Side-chain replacements in a minibinder against an aromatic-ring-hydroxylating dioxygenase

The target is an aromatic-ring-hydroxylating dioxygenase from Alphaproteobacteria.

Target sequence: MSTLEKIGPAIAREGVITLQEAAEFIWREAELLDRQEYQEWLSLWLDEGLYIVPIERDQGDNAAKLNVLYDDAEMRKARVKRLKSGFSISSAPSARTVRTTSRFVLSAGDEASVEVRCAQHIVEYKFERTRVLAGDATYRLVRRAGELKMERKEVLLINSDDALWGVGYLI

Starting binder sequence: GKGYRKKLKKFLSKKNVRKLEKIAAFFSGERGMKLDVDWILWLLIQALKRVYGEESEAMIADEEVINALKEIIRYAWEQYLKRIQ

Here is the predicted structure of the unmutated complex.
Amino acid sequence: MSTLEKIGPAIAREGVITLQEAAEFIWREAELLDRQEYQEWLSLWLDEGLYIVPIERDQGDNAAKLNVLYDDAEMRKARVKRLKSGFSISSAPSARTVRTTSRFVLSAGDEASVEVRCAQHIVEYKFERTRVLAGDATYRLVRRAGELKMERKEVLLINSDDALWGVGYLI
Amino acid sequence: GKGYRKKLKKFLSKKNVRKLEKIAAFFSGERGMKLDVDWILWLLIQALKRVYGEESEAMIADEEVINALKEIIRYAWEQYLKRIQ
């Protein structure tokens, strides 16, 4: 039995965000997005956080390129406002989603922050058809005032080569 | 002339217009048939600010630049429609 297990995480690595904490945070985000609880989802973010969905998987410096999403706080709020404004066709229902995240790998971190990579699958149902949007998600999570917040979320979609039309929800 | 025109022409490359087609498709509404020019224009303006910093202020203040961006968005939309039909 390791010394860390005997003493507990707080004593051995004070302020460290555990894999379990990161996974639980990401699962909560996924549930909020599927339930369209956008205001609570916005509260998960640091003001300086960045939300990124590249148009191409191998873009290098996304800041220098076009993206589907490259959102600071104001842009995230604008995107939520657009989603809530009823961008719907009067005769057709909005898409329903169920998303899963799994295969969590901690890759980088310090006492107050961690980078987590995971798989994301979004099952979309609309117009009696099912579509899957799958991607590699990378989160940077930061503990601020005792709470985890997103400093960065980047999702690399595997079907970015296709024209992904009519995505009426957050990735 | 205006020093940002070469940079703007580079930004509106054939490769980036192809990416713009994908962006327009992404935001095309539940049936994939609605063009939201104002939203996509706003996204392009944010991208210009990110890429060119302070120089972007002169670009976005230029009515000819804004009109050209709208026309490129409409062109990209037409190309998207052709690909799905």
């Amino acid at each position: 039995m390791s010394t860390l297990e005997k003493i507990g995480p707080a004593i051995a690595r004070e302020g460290v965000i555990t894999l379990q904490e990161a996974a639980e945070f990401i699962w909560r985000e996924a549930e909020l997005l599927d339930r369209q609880e956008y205001q609570e989802w916005l509260s998960l973010w640091l003001d300086e956080g960045l939300y990124i969905v590249p148009i191409e998987r191998d873009q290098g410096d996304n800041a220098a390129k076009l993206n589907v999403l490259y959102d600071d706080a104001e842009m995230r709020k604008a995107r939520v406002k657009r989603l809530k404004s009823g961008f719907s066709i009067s005769s057709a229902p909005s898409a329903r989603t169920v998303r899963t995240t799994s295969r969590f790998v901690l890759s980088a971190g310090d006492e107050a922050s961690v980078e987590v990579r995971c798989a994301q699958h979004i099952v979309e149902y609309k117009f009696e058809r099912t579509r899957v949007l799958a991607g590699d998600a990378t989160y940077r999570l930061v503990r601020r005032a005792g709470e985890l917040k997103m400093e960065r979320k980047e999702v690399l979609l595997i079907n970015s080569d296709d024209a992904l039309w009519g995505v009426g929800y957050l990735i | 002339g205006k020093g940002y025109r070469k940079k703007l022409k580079k930004f509106l490359s054939k490769k980036n217009v192809r990416k713009l087609e994908k962006i327009a498709a992404f935001f095309s509404g539940e049936r994939g048939m609605k063009l939201d020019v104002d939203w996509i224009l706003w996204l392009l303006i944010q991208a210009l600010k990110r890429v060119y910093g302070e120089e972007s202020e002169a670009m976005i203040a230029d009515e000819e630049v804004i009109n050209a961006l709208k026309e490129i968005i409409r062109y990209a939309w037409e190309q998207y429609l052709k690909r799905i039909q």

Every structure here, like every gain, loss or tie, is estimated by computation rather than measured.

1. Problem: The starting binder is the current lead. Its K19 lies against target I55 and L66 and forms a salt bridge with E56, while its L43 only grazes target M75 and R79. What does K19M+L43S do? Solution: The variant is inferior by the score. M19 touches the same three residues but cannot form the salt bridge, which passes to binder K15. Either the missing charge or the small polar serine in helix 3 could be responsible.

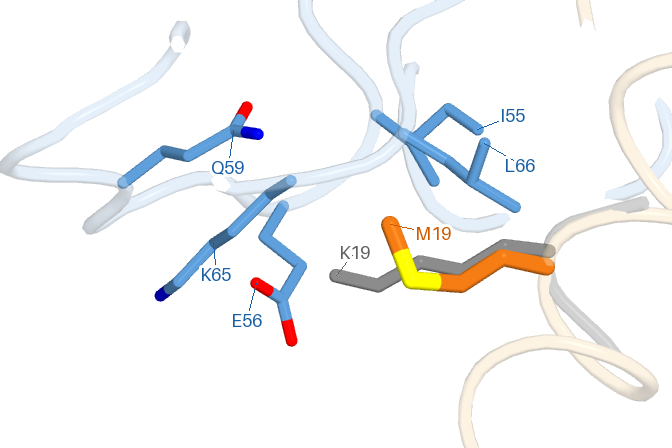
K19M beside target I55, E56 and L66, with the old side chain gray, the new one orange and target residues blue. Only one of the repeated predictions is pictured each time, with dashes for its possible hydrogen bonds; the text follows the consensus of the predictions, so the two can differ.

2. Problem: Binder K34, in a loop, rests on target F87, and binder Q46, in helix 3, on target M75. How does K34N+Q46M compare? Solution: A weaker binder is expected. M46 still meets M75, but N34 has no lasting partner, and binder F27, E30 and R31 each lose a contact. Asparagine may be too short to reach F87, though neither replacement is tested alone.

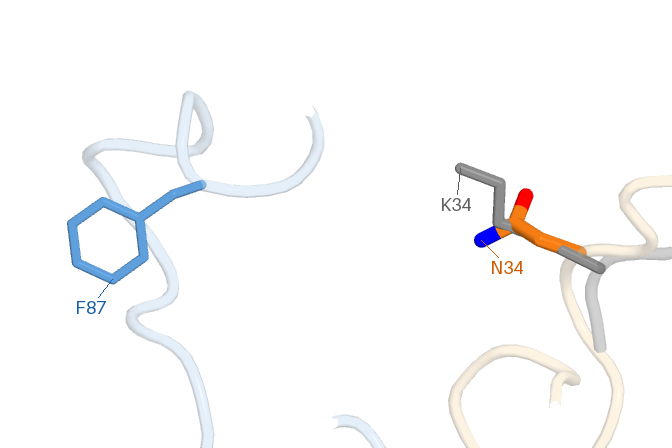
K34N with target F87.

3. Problem: Binder S28 hydrogen-bonds to the backbone of target G166, and binder W42 covers target M75 and A78. What follows from S28G+W42K? Solution: The score is essentially unchanged, and the current lead stays. G28 gives up the hydrogen bond and K42 reaches only M75. The lost contacts may be dispensable, or offset by new ones such as binder K22 against target D162.

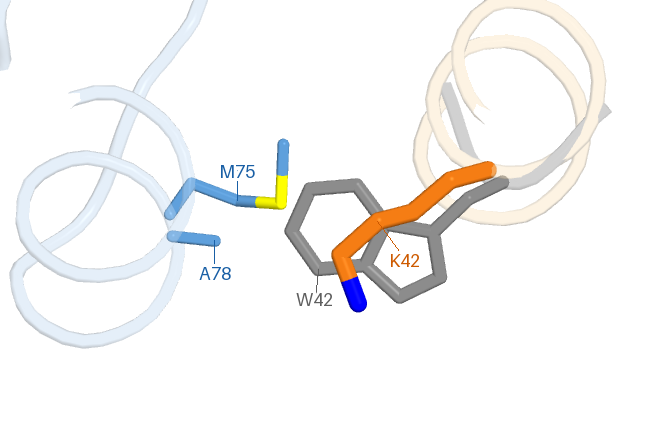
W42K with target M75 and A78.

4. Problem: Binder A47, in helix 3, just brushes target L66. What is the effect of A47Q? Solution: This variant is superior by the score and becomes the current lead. Q47 lies against L66 and hydrogen-bonds to the backbone of target A63 and K65. Glutamine probably helps by carrying an amide to backbone groups of this target loop, which alanine's methyl cannot bond with.

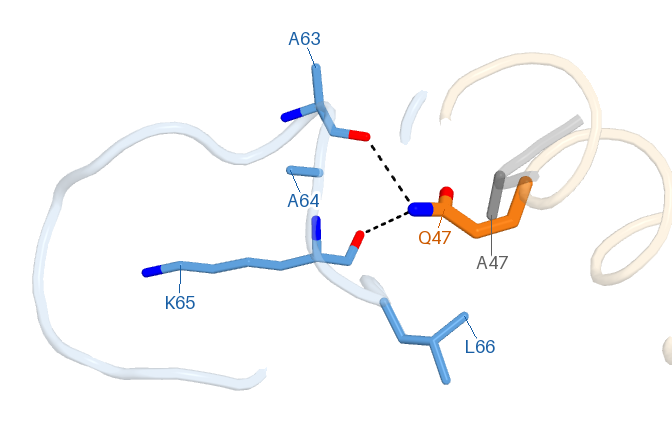
A47Q with target A63, A64, K65 and L66.

5. Problem: In helix 2, binder K15 now forms a salt bridge with target E56, while binder G29 has no consistent partner. How does K15T+G29S fare? Solution: It is expected to be a much weaker binder. T15 loses the bridge, and S29 meets target I89. The lost charge could matter, or serine could disturb a backbone shape that glycine permits near the helix end.

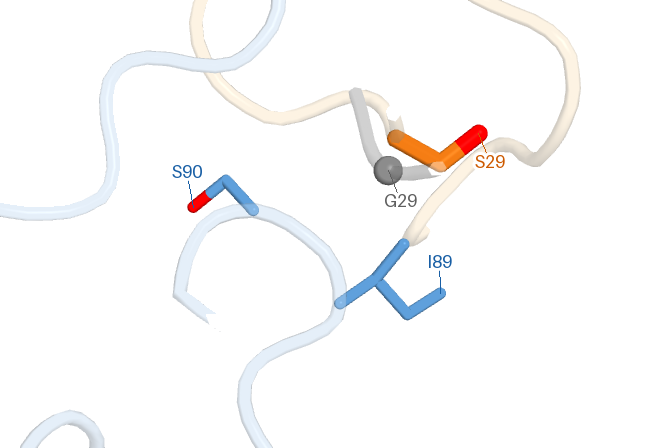
G29S with target I89 and S90.

6. Problem: Binder K15 pairs with target E56. What happens with K15A alone? Solution: The variant ties with the current lead, which is retained. A15 makes no stable target contact, so this salt bridge appears optional. That casts suspicion on G29S in the previous variant, although threonine at position 15 might carry its own cost in a helix.

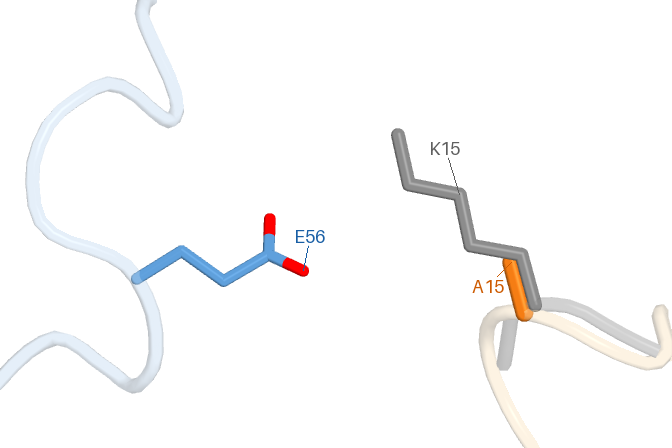
K15A with target E56.

7. Problem: Binder Q47 bonds to the backbone of target A63 and K65 and touches L66. Binder R50 touches target A63 and Y70 and bonds to the Y70 backbone. What does Q47E+R50E do? Solution: It is far inferior by the score. No reliable bound arrangement emerges, so its contacts are unknown. Plausibly, two glutamates repel each other and cannot donate hydrogen bonds to backbone carbonyls as glutamine and arginine can.

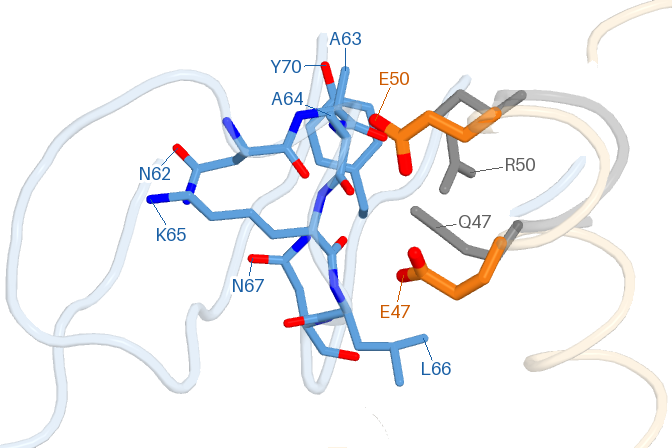
Q47E+R50E laid onto the earlier design's pose, with target N62 through N67 and Y70.

8. Problem: Binder F26, in helix 2, sits among target V68, V167 and I171, and its backbone bonds to that of V167. How does F26Y compare? Solution: The score is about level, and the current lead keeps F26. Y26 touches target V68, L69 and V167, with backbone bonds to L164 and V167. This hydrophobic patch seems to accept either aromatic ring.

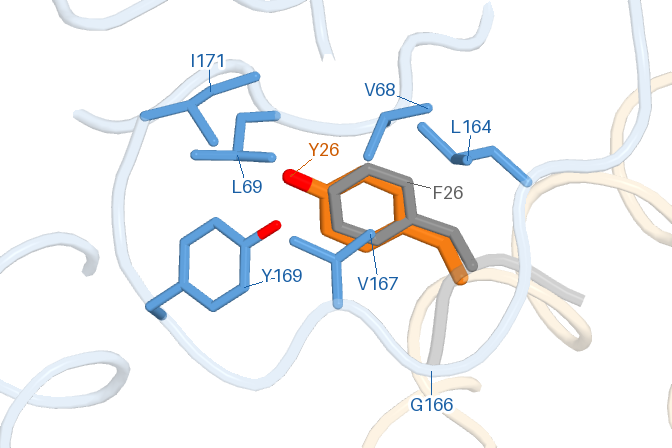
F26Y with target V68, L69, L164, V167 and I171.

9. Problem: Binder K22, in helix 2, lies against target I55, D161 and D162, and binder Q46 against target M75. What comes of K22H+Q46E? Solution: A stronger binder is expected, and both replacements join A47Q in the current lead. The binder shifts position. H22 keeps lysine's partners and adds target A163, including a hydrogen bond to its backbone, while E46 scarcely reaches M75. Binder F26 gains packing and a backbone bond with target G168. Histidine's compact, hydrogen-bonding ring may suit this loop, but the credit cannot be divided between the replacements.

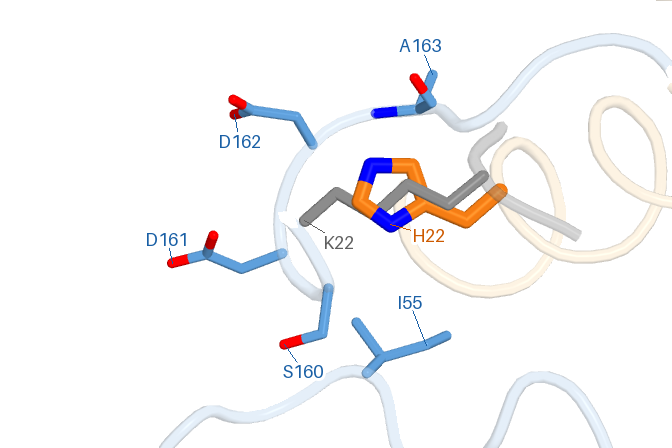
K22H with target I55, D161, D162 and A163.

10. Problem: Binder R31 touches target R82 and I89 and hydrogen-bonds to S85, placing its positive charge near that of R82. What does R31D do? Solution: The variant is inferior by the score. D31 does not pair with R82 and only skims target F127 and W165. The binder moves and its F26 loses the bond to target G168, a rearrangement that may outweigh any relief from repulsion.

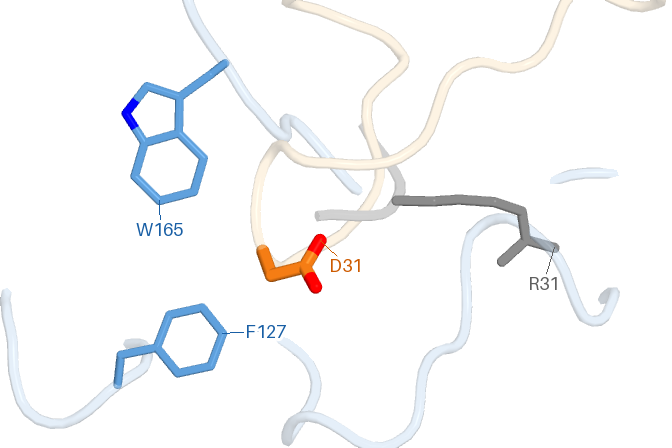
R31D with target F127 and W165, the old binder laid onto the new pose.

11. Problem: Binder M33, in a loop, contacts target F127, and binder Q79, in helix 5, contacts target W165. How does M33D+Q79E fare? Solution: Much weaker binding is predicted. Neither new residue holds a target contact, and the binder shifts, separating its F26 from target G168. Carboxylates are probably poor partners for these aromatic rings, though either replacement could dominate.

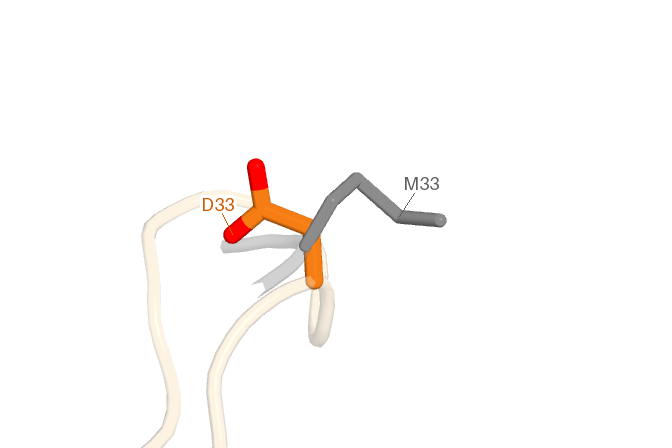
M33D, the old binder laid onto the new pose, with no target residue near enough to draw.

12. Problem: Binder F27 nestles against target V68, R79 and G168. Binder Q47 now touches target N67 and bonds to the backbone of N67 and V68. What follows from F27A+Q47N? Solution: By the score, it is far inferior. A27 offers only a backbone bond to target R82, while N47 bonds to the target K65 backbone and touches L66. Removing a large ring and shortening the amide's reach may both contribute.

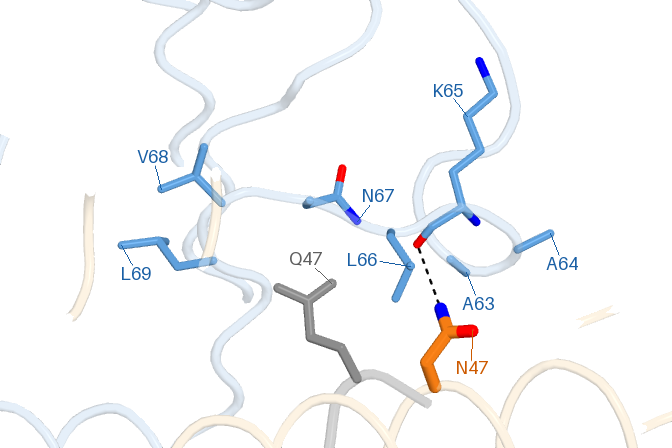
Q47N with target K65, L66, N67 and V68.

13. Problem: Binder R31 still contacts target R82, S85 and I89. What is the effect of R31S? Solution: The two designs score alike, so the current lead stands. S31 hydrogen-bonds to R82. Arginine therefore seems unnecessary here, and the cost of R31D probably arises from introducing aspartate.

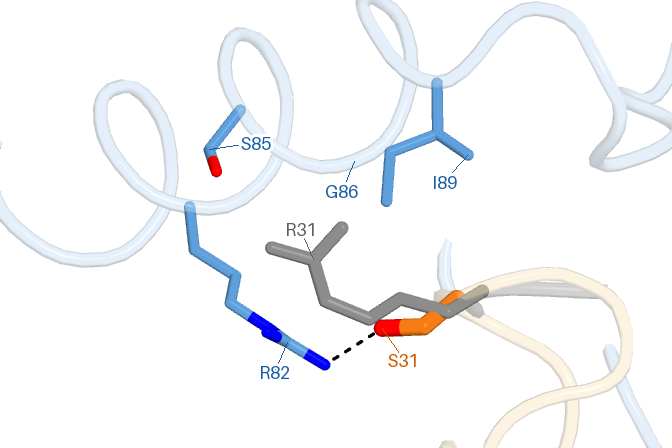
R31S with target R82, S85, G86 and I89.

14. Problem: Binder A25 touches target W165 and shares a backbone hydrogen bond with target G166. How does A25N compare? Solution: Predicted binding is about the same, and the replacement is not kept. N25 loses the W165 contact but preserves the backbone bond, which needs no particular side chain and may explain the tolerance.

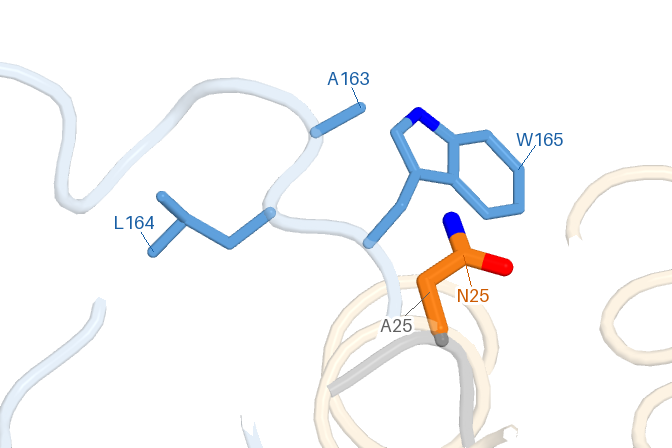
A25N with target A163, L164 and W165.

15. Problem: Binder K19 stretches across target I55, E56 and L66, forming a salt bridge with E56. What does K19S do? Solution: This variant is expected to be a far weaker binder. S19 reaches only L66, the binder shifts, and its F26 parts from target G168. Lysine likely supplies both length and charge, consistent with the milder loss in variant 1, where methionine preserves the packing.

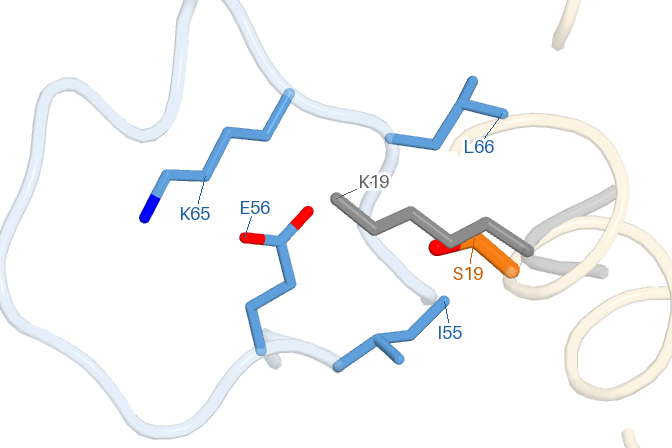
K19S with target I55, E56, K65 and L66.

16. Problem: Binder A25 meets target W165 and G166. Binder R50 rests on target Y70 and bonds to the backbone of N62, A63 and K65. What comes of A25I+R50Y? Solution: The score marks it as greatly inferior. I25 touches target A163 and W165 but loses the G166 backbone bond, and Y50 retains only Y70. Losing arginine's hydrogen bonds is a likely cause, though the branched isoleucine may also interfere.

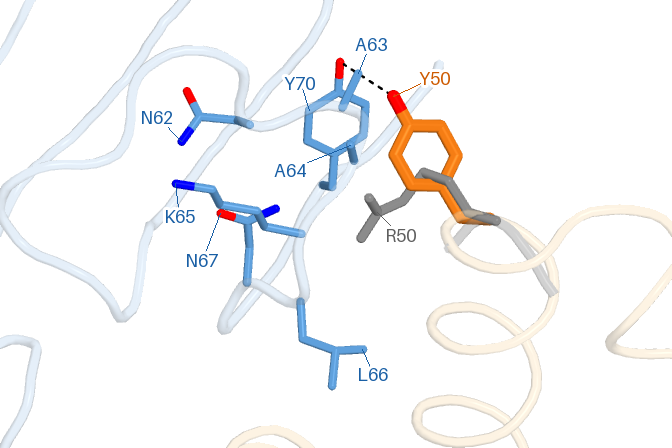
R50Y with target N62, A63, K65 and Y70.

17. Problem: Binder I23 touches target N67, and binder D36 lies against target R82 in a salt bridge. How does I23N+D36E fare? Solution: Weaker binding is expected. N23 bonds to the N67 backbone and touches target V68, while E36 keeps the bridge without the packing. Binder F26 and F27 both lose target G168, which may cost more than the new hydrogen bond returns.

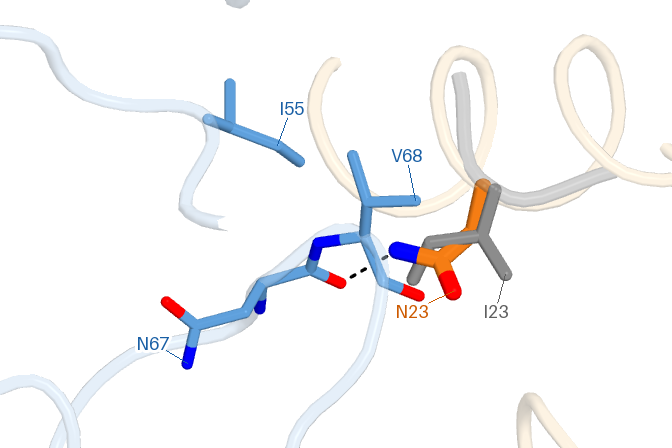
I23N with target I55, N67 and V68.

18. Problem: Binder D36 pairs with target R82, and binder R50 engages target Y70 and the backbone of N62, A63 and K65. What happens with D36E+R50M? Solution: The variant is far inferior by the score and cannot be placed on the target with confidence. Methionine lacks arginine's hydrogen-bond donors. Since D36E still allows a defined complex in variant 17, R50M is the likelier cause, though it is not isolated.

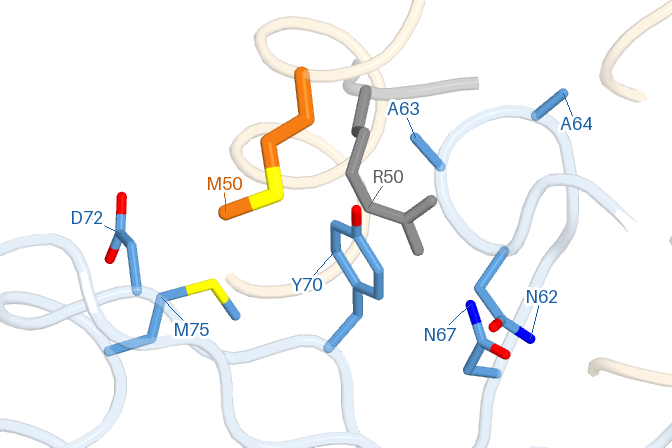
R50M with target N62, A63, N67 and Y70.

The best design is variant 9, which carries K22H+Q46E+A47Q. It is far superior to the start by the score, and its interface is predicted with confidence.

Final binder sequence: GKGYRKKLKKFLSKKNVRKLEHIAAFFSGERGMKLDVDWILWLLIEQLKRVYGEESEAMIADEEVINALKEIIRYAWEQYLKRIQ

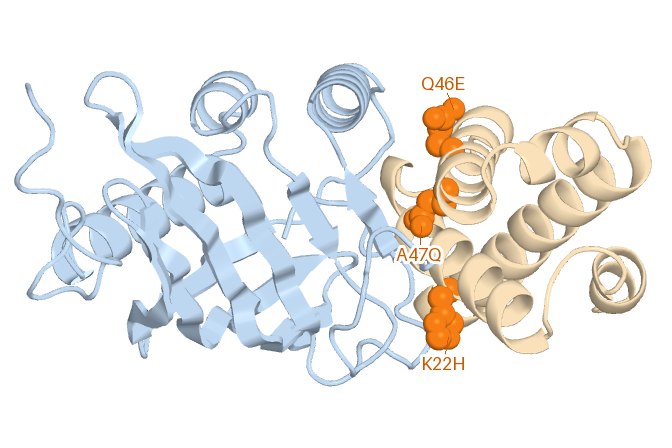
The whole final complex, with the target pale blue, the binder pale orange and the side chains of K22H+Q46E+A47Q as orange spheres.

The predictions favor long hydrogen-bond donors on binder helix 3, facing the target backbone from N62 to V68. Glutamine at 47 helps on its own, and every variant that replaces R50 fares much worse, though always with a second replacement. On helix 2, they favor lysine at 19 against target I55, E56 and L66, and histidine at 22 beside target D161 to A163, tested only together with E46. Either phenylalanine or tyrosine suits binder position 26, against target V68 and V167. Paired replacements suggest, less firmly, keeping binder I23, F27, G29 and M33.

Binder positions 15, 25 and 31 tolerate alanine, asparagine and serine, respectively. The predictions disfavor serine at 19, aspartate at 31, and acidic pairs at 47 and 50 or at 33 and 79. They also argue against disturbing the fit of binder F26 on target G168, a loss shared by several inferior variants.